# Fitting a minibinder to a charged helical surface

An arginine on one of the target's helices offers a binder two things at once: a positive tip for a salt bridge and a long stem to lean against. It belongs to an XRE family transcriptional regulator from Bacteroidota, and our 93-residue minibinder meets it with an aspartate.

The target: MGRKPNYKDEEGLKAFGKRLRELRLEKGVTQESLAYSTDLALSQIGRIERGEIGASISFVFLFASTLGVEPKDFFDFKKESVQK

The starting binder: MSERELEFKAYSELREFFRKKGYSDEQFDDIMDAIFAVFDKIGPDPSDFEFKAEGYSLELRRDENGNIVKVKITLDGEEAPVSSEGLKILFNQ

Modelled complex:
Amino acid sequence: MGRKPNYKDEEGLKAFGKRLRELRLEKGVTQESLAYSTDLALSQIGRIERGEIGASISFVFLFASTLGVEPKDFFDFKKESVQK
Amino acid sequence: MSERELEFKAYSELREFFRKKGYSDEQFDDIMDAIFAVFDKIGPDPSDFEFKAEGYSLELRRDENGNIVKVKITLDGEEAPVSSEGLKILFNQ
Repeated sequence: MGRKPNYKDEEGLKAFGKRLRELRLEKGVTQESLAYSTDLALSQIGRIERGEIGASISFVFLFASTLGVEPKDFFDFKKESVQK
Repeated sequence: MSERELEFKAYSELREFFRKKGYSDEQFDDIMDAIFAVFDKIGPDPSDFEFKAEGYSLELRRDENGNIVKVKITLDGEEAPVSSEGLKILFNQ
């Protein structure tokens, strides 16, 4: 089956994107400011935050440094589904 | 001025318009998400399109080749004072 080569965890991408948006808004950073600072297209920031596309791990680190947060802060979204 | 600069200018102006109307940046982001989702769903169809929700509306016109020739965003009955060129670039993805 000649499908697209990209793996997509839709749930994971949506959770990551939601965290990115939450932390960005918490820091008072607009989407256009984030796009400018990371040299990403404005549309790509929106698509990442909506979980439509993934960001490379290099960009995850860039997002963290740009926003002044820890990279791990983007990945704490499974707390509801993983109770201990 | 590059298309990237025009796009960013238009988006920033649109955000400022929403802010003056009392919308938070989160509300603006949510509204823009809804608008972009509509564009993704309809694709490059060559017909005019209107989308209305509570408090805001989008009107767009396309030529026969699917190119956007006009974009109008209205918030609380007032048309956003944003350049058509920038809005066309923003939504003509």

That arginine is the target's Arg50. The binder's second helix faces it and the target's Arg21 and Arg24, while the first helix lies across the target's Gln31, Glu32, Tyr36 and Leu42.

Every structure and outcome here is computed, with nothing measured at the bench. Each variant is compared with the working design, the best so far. Replacements are always in the binder, and the residues they touch are the target's.

## Along the second helix

Would Glu26Ala and Ala37Glu change predicted binding? Both sit on the second helix, where Glu26 rests against the target's Leu25 and Ala37 has no steady partner. Yes, the model favors the pair, and both are carried forward. Ala26 only grazes Leu25, while Glu37 lies against Arg50, despite the like charge of the target's Glu52 nearby. An acid beside arginine may help, as may removing one from beside leucine.

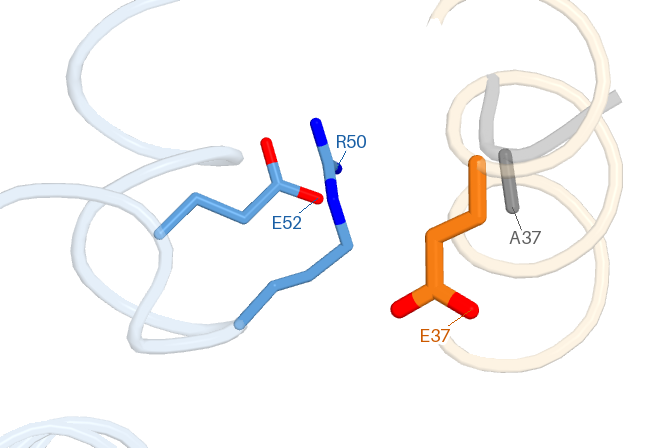
Ala37Glu beside the target's Arg50 and Glu52, with the old side chain in gray, the new one in orange and target residues in blue. These views use one predicted model apiece and draw its polar contacts as dashes; the text follows the consensus of the predictions, so the two can differ.

Would I regret ordering Ala34Lys with Leu58Phe? Neither Ala34, on the second helix, nor Leu58, on the second strand, has a steady target contact. No, predicted binding improves, and both join the working design. The new side chains find no lasting partner either, so contacts don't explain the gain.

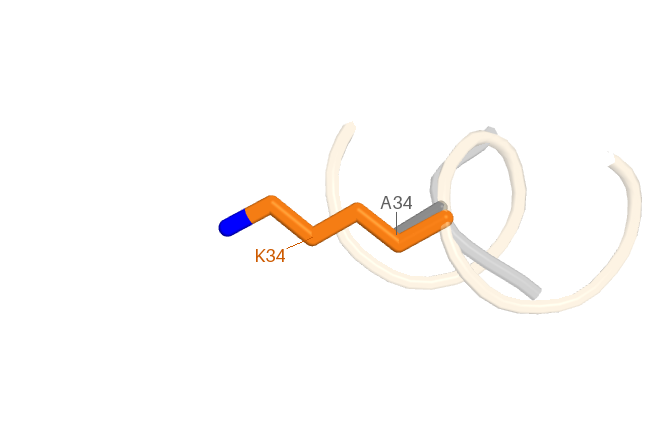
Ala34Lys, with no target residue close enough to draw.

After Asp29Met and Asp33Glu, how well is the binder expected to bind? Asp29 forms a salt bridge with Arg24 and touches Arg21 and Gln31, while Asp33 bridges to both Arg21 and Arg50. Probably far less well: the model cannot place the binder with confidence. Methionine removes a charge and glutamate pushes one farther out, so either could upset the pairing with the arginines.

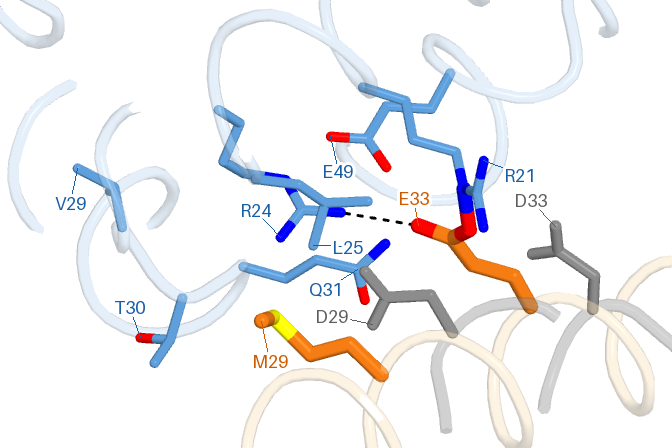
Asp29Met and Asp33Glu, with target residues including Arg21, Arg24, Gln31 and Glu49.

## Across both helices

Does predicted binding survive Arg4Thr and Asp33Leu intact? Arg4, on the first helix, forms a salt bridge with Asp39 and hydrogen bonds to the backbone of Ala35 and Leu40; Asp33 holds its two arginines. No, it weakens sharply. The binder shifts, leaving Thr4 against Tyr36 and Leu33 against Gly46, Arg47 and Arg50. These uncharged contacts apparently cannot make up for the salt bridges lost on both helices.

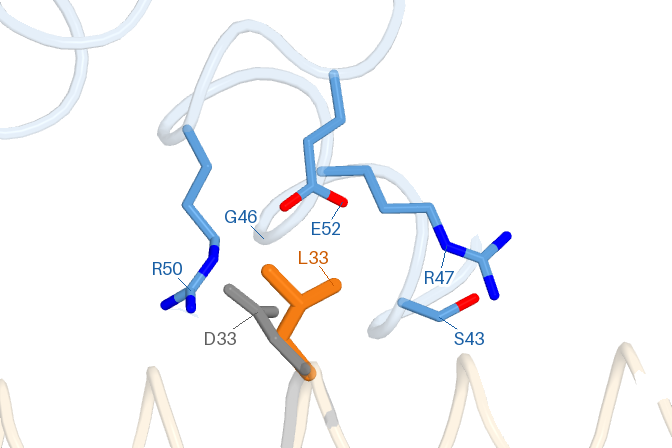
Asp33Leu near the target's Gly46, Arg47 and Arg50, with the old binder overlaid on the new pose.

Would Phe8Glu and Glu37Val make a difference to computed binding? Phe8, on the first helix, nestles against Ala35, Tyr36 and Leu42, and Glu37 leans on Arg50. Essentially none, and the working design stays. Glu8 touches Glu32 and Tyr36, while Val37 skims Arg50 and Glu52. Neither the ring nor the acid seems essential, though opposing effects could be cancelling.

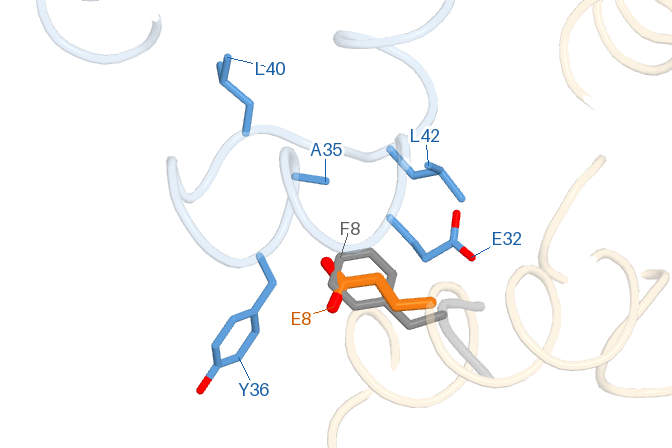
Phe8Glu among the target's Glu32, Ala35, Tyr36 and Leu42.

Is Glu7Asn with Glu37Trp an order I'd regret? Glu7 lies against Leu42 from the first helix, and Glu37 against Arg50 from the second. Probably, since predicted binding gets worse. Asn7 hardly reaches Leu42, and Trp37 finds no steady contact. Glutamate's longer stem may be useful for covering the leucine, but the two replacements can't be judged separately.

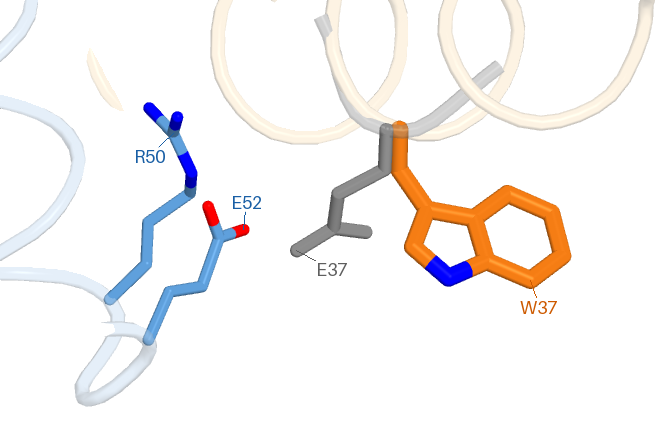
Glu37Trp near the target's Arg50 and Glu52.

How does modelled binding fare after Phe8Lys and Ala26Phe? Phe8 covers Ala35, Tyr36 and Leu42, whereas Ala26 just brushes Leu25. It is probably much poorer. Lys8 keeps only Tyr36, Phe26 spreads over Leu25, Gly28, Val29 and Thr30, and the binder's Tyr11 loses its hydrogen bond to Gln31. The bulky ring may nudge the binder out of position, although the lysine could also be responsible.

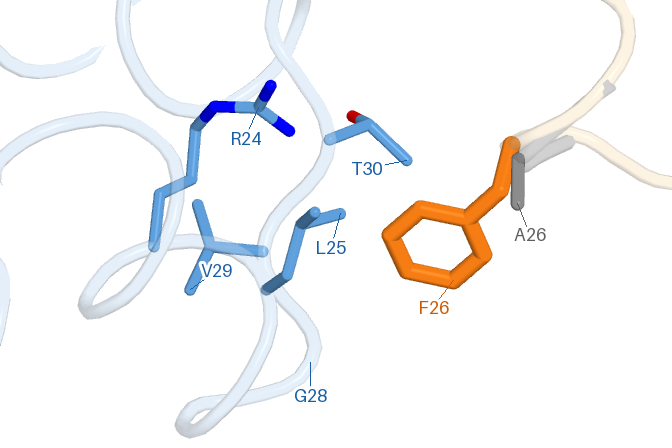
Ala26Phe by the target's Leu25, Gly28, Val29 and Thr30, with the old binder overlaid on the new pose.

Does predicted binding come through Glu7Arg and Asp33Tyr unharmed? Glu7 touches Leu42, and Asp33 links Arg21 with Arg50. No, it falls a long way. Arg7 has no steady partner, while Tyr33 lies along Gly46, Arg47 and Arg50 and hydrogen bonds to Glu52. The binder's Arg4 and Tyr11 also lose their original hydrogen bonds. The ring's many contacts seem a poor trade for two salt bridges.

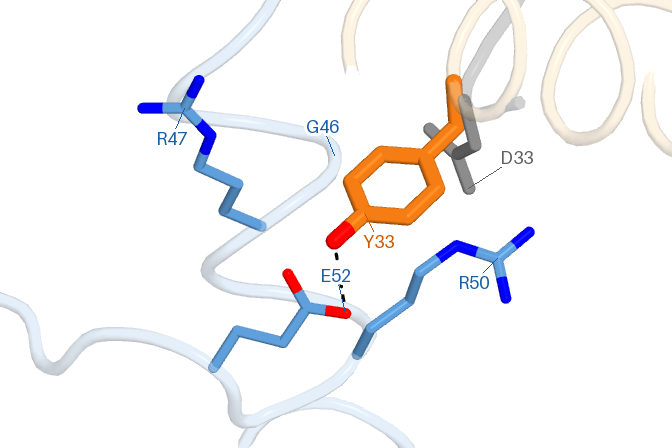
Asp33Tyr with the target's Gly46, Arg47, Arg50 and Glu52, the old binder overlaid on the new pose.

Would Arg19Lys and Asp33Lys alter the binding prediction? Arg19, on the first helix, only grazes Thr30, while Asp33 pairs with Arg21 and Arg50. Yes, it becomes far weaker, and no reliable pose emerges. Lysine at position 33 would put a positive charge between two others, making it the likelier cause.

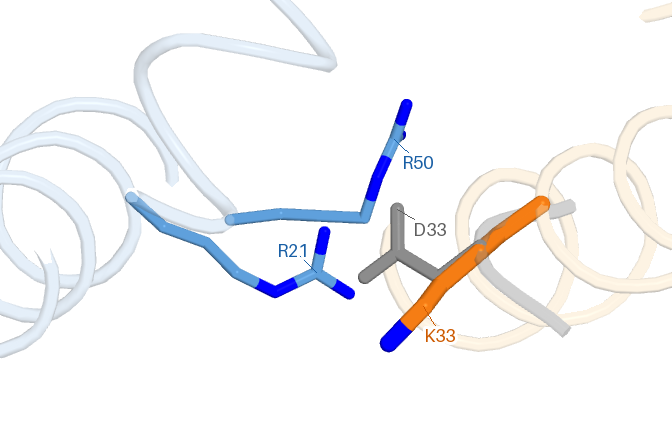
Asp33Lys with the target's Arg21 and Arg50.

## Around the target's Gln31 and Glu32

Would I be sorry to have ordered Tyr11Leu with Ala26Asp? Tyr11, on the first helix, hydrogen bonds to Gln31 and rests on Glu32 and Leu42; Ala26 brushes Leu25. Probably, because predicted binding is much worse. Leu11 still touches Glu32 and Leu42 but cannot make the hydrogen bond, and Asp26 gains a salt bridge with Arg21. The binder's Glu7 also leaves Leu42, so tyrosine's hydroxyl may help position the helix, or the new bridge may pull it askew.

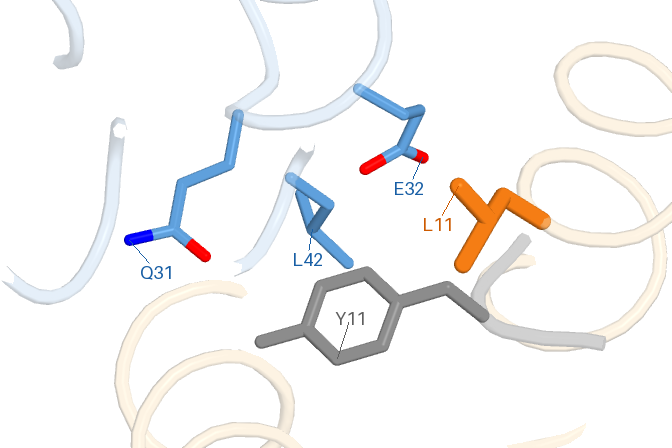
Tyr11Leu beside the target's Gln31, Glu32 and Leu42.

With Asp29Thr and Gln93Glu, how well is the binder predicted to hold on? Asp29 bridges to Arg24 beside Arg21 and Gln31, and Gln93, at the binder's tail, lightly touches Ser43 and Arg47. Probably far less well, with no dependable pose to inspect. Threonine, like methionine earlier, removes the charge facing Arg24, which points to position 29 without clearing the tail.

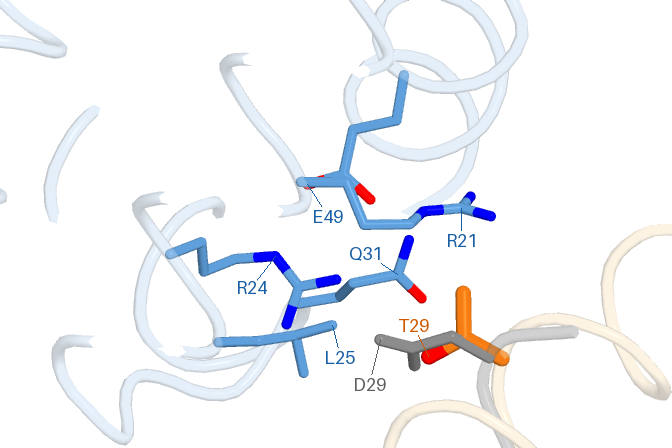
Asp29Thr with the target's Arg21, Arg24, Leu25, Gln31 and Glu49.

Does modelled binding withstand Ser12Tyr and Arg15Asn? On the first helix, Ser12 skims Glu32, while Arg15 lies over Thr30 and Glu32 and forms a salt bridge with the latter. No, it drops steeply. Tyr12 still makes only glancing contact, and Asn15 scarcely reaches Thr30. Asparagine, short and neutral, cannot supply the salt bridge, which plausibly accounts for much of the loss.

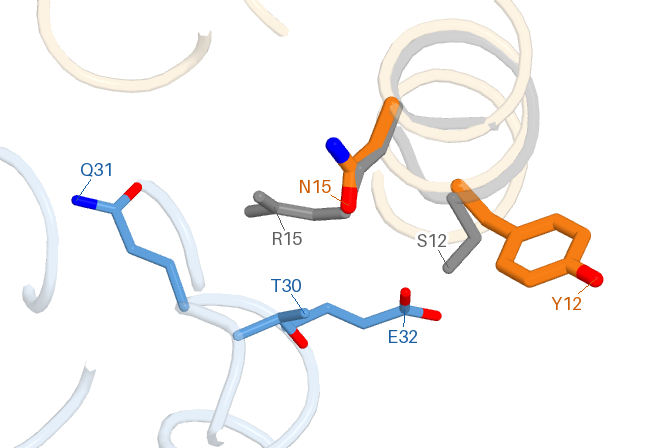
Arg15Asn and Ser12Tyr near the target's Thr30, Gln31 and Glu32.

Would Arg15Gly and Phe36Gln shift the expected binding? Arg15 pairs with Glu32, and Phe36, on the second helix, grazes Arg50. Yes, it is much weaker. Gln36 touches Arg50 just as lightly, but Gly15 has no steady contact. Glycine gives up the salt bridge and tends to loosen helices, so suspicion again falls on position 15.

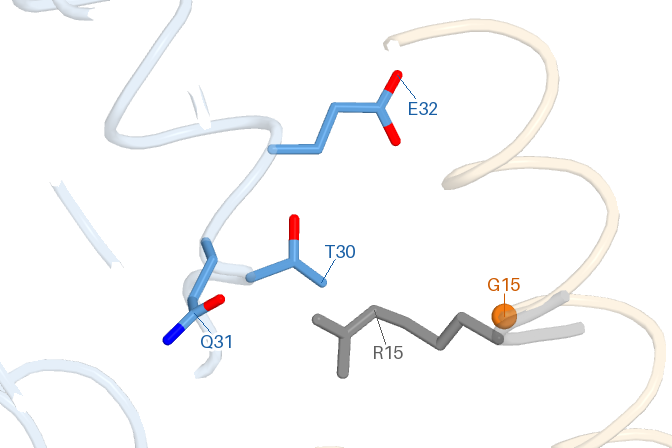
Arg15Gly with the target's Thr30, Gln31 and Glu32.

## From the target's Asp39 to its Arg47

Would ordering Arg4Lys with Arg15Gln be cause for regret? Arg4 holds Asp39 and the backbone of Ala35 and Leu40, and Arg15 holds Glu32. Probably, as computed binding is far worse. Lys4 keeps the salt bridge but loses both backbone hydrogen bonds, which arginine's broad tip is better shaped to make. Gln15 touches Thr30 but loses Glu32. Either change could be costly.

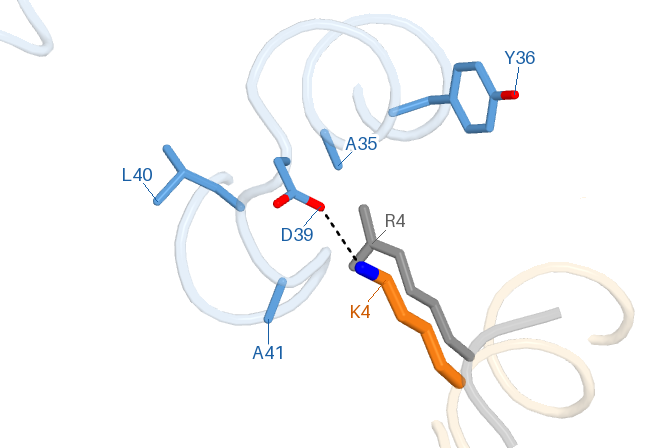
Arg4Lys beside the target's Ala35, Asp39 and Leu40.

After Phe8Leu and Phe36Tyr, how strong is predicted binding? Phe8 sits against Ala35, Tyr36 and Leu42, and Phe36 is at the edge of Arg50. Probably stronger than before, and both enter the working design. Leu8 trades Ala35 for Glu32 while keeping Tyr36 and Leu42, and the binder's Ser12 settles against Glu32. The binder's Tyr36 still only skims Arg50. Leucine may fit more snugly while covering Leu42, which glutamate and lysine did not, but neither replacement is tested alone.

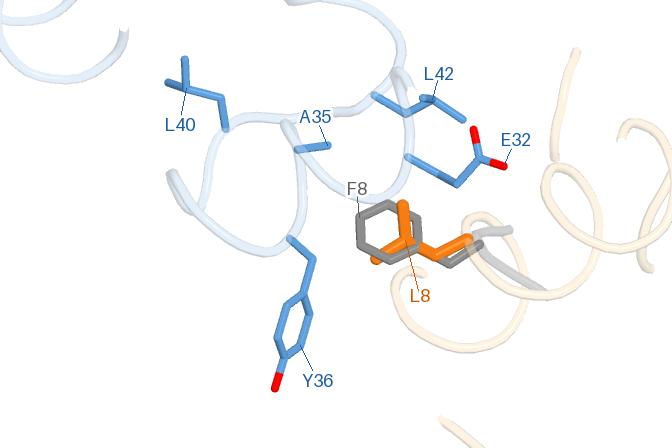
Phe8Leu among the target's Glu32, Ala35, Tyr36 and Leu42.

Does expected binding survive Asp40Glu and Gln93Met? Asp40, on the second helix, sits near the like charge of Glu52, and Gln93 now hydrogen bonds to Arg47. No, it weakens, so the working design stands. Glu40 remains near Glu52, and Met93 has no steady contact. The likely cost is the lost hydrogen bond, with no relief from the repulsion.

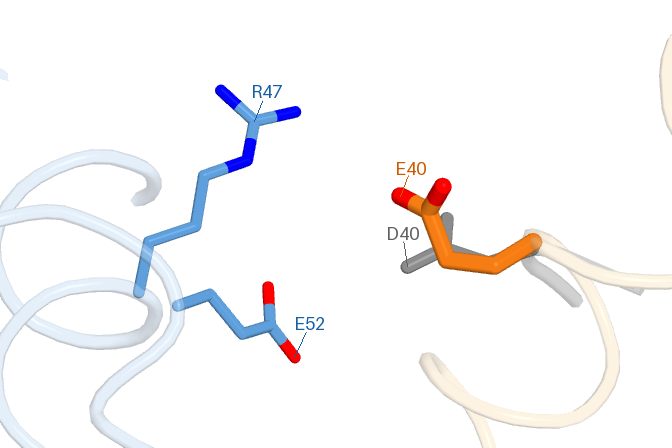
Asp40Glu near the target's Arg47 and Glu52.

## What this target wants

The best design carries Phe8Leu, Glu26Ala, Ala34Lys, Phe36Tyr, Ala37Glu and Leu58Phe. It is predicted to bind far better than the start, with a confidently modelled interface.

Its sequence: MSERELELKAYSELREFFRKKGYSDAQFDDIMDKIYEVFDKIGPDPSDFEFKAEGYSFELRRDENGNIVKVKITLDGEEAPVSSEGLKILFNQ

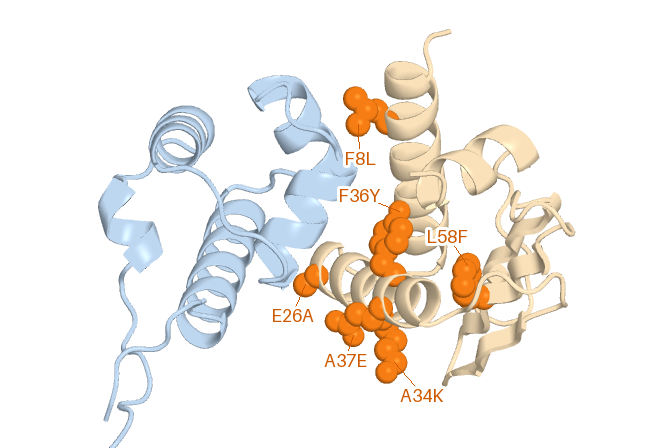
The final complex, with the target in pale blue, the binder in pale orange and side chains that differ from the start as orange spheres.

On the binder's second helix, the predictions favor short acids facing the target's arginines: Asp29 for Arg24, and Asp33 for Arg21 and Arg50, with Asp30 also meeting Arg21. Every variant that alters position 29 or 33 fares far worse, even the one with glutamate at 33.

On the first helix, they favor Arg4 for the target's Asp39 and nearby backbone, Tyr11 for Gln31, and Arg15 for Glu32. Leu8 and Glu7 cover the target's Leu42. Elsewhere, they lean toward a small side chain at binder position 26 and a hydrogen-bonding one at 93, while position 37 appears more forgiving.

Because the replacements come in pairs, each of these preferences is an inference. Together they argue against trading a salt bridge for bulk, or assuming that a side chain of the same charge will do the same job.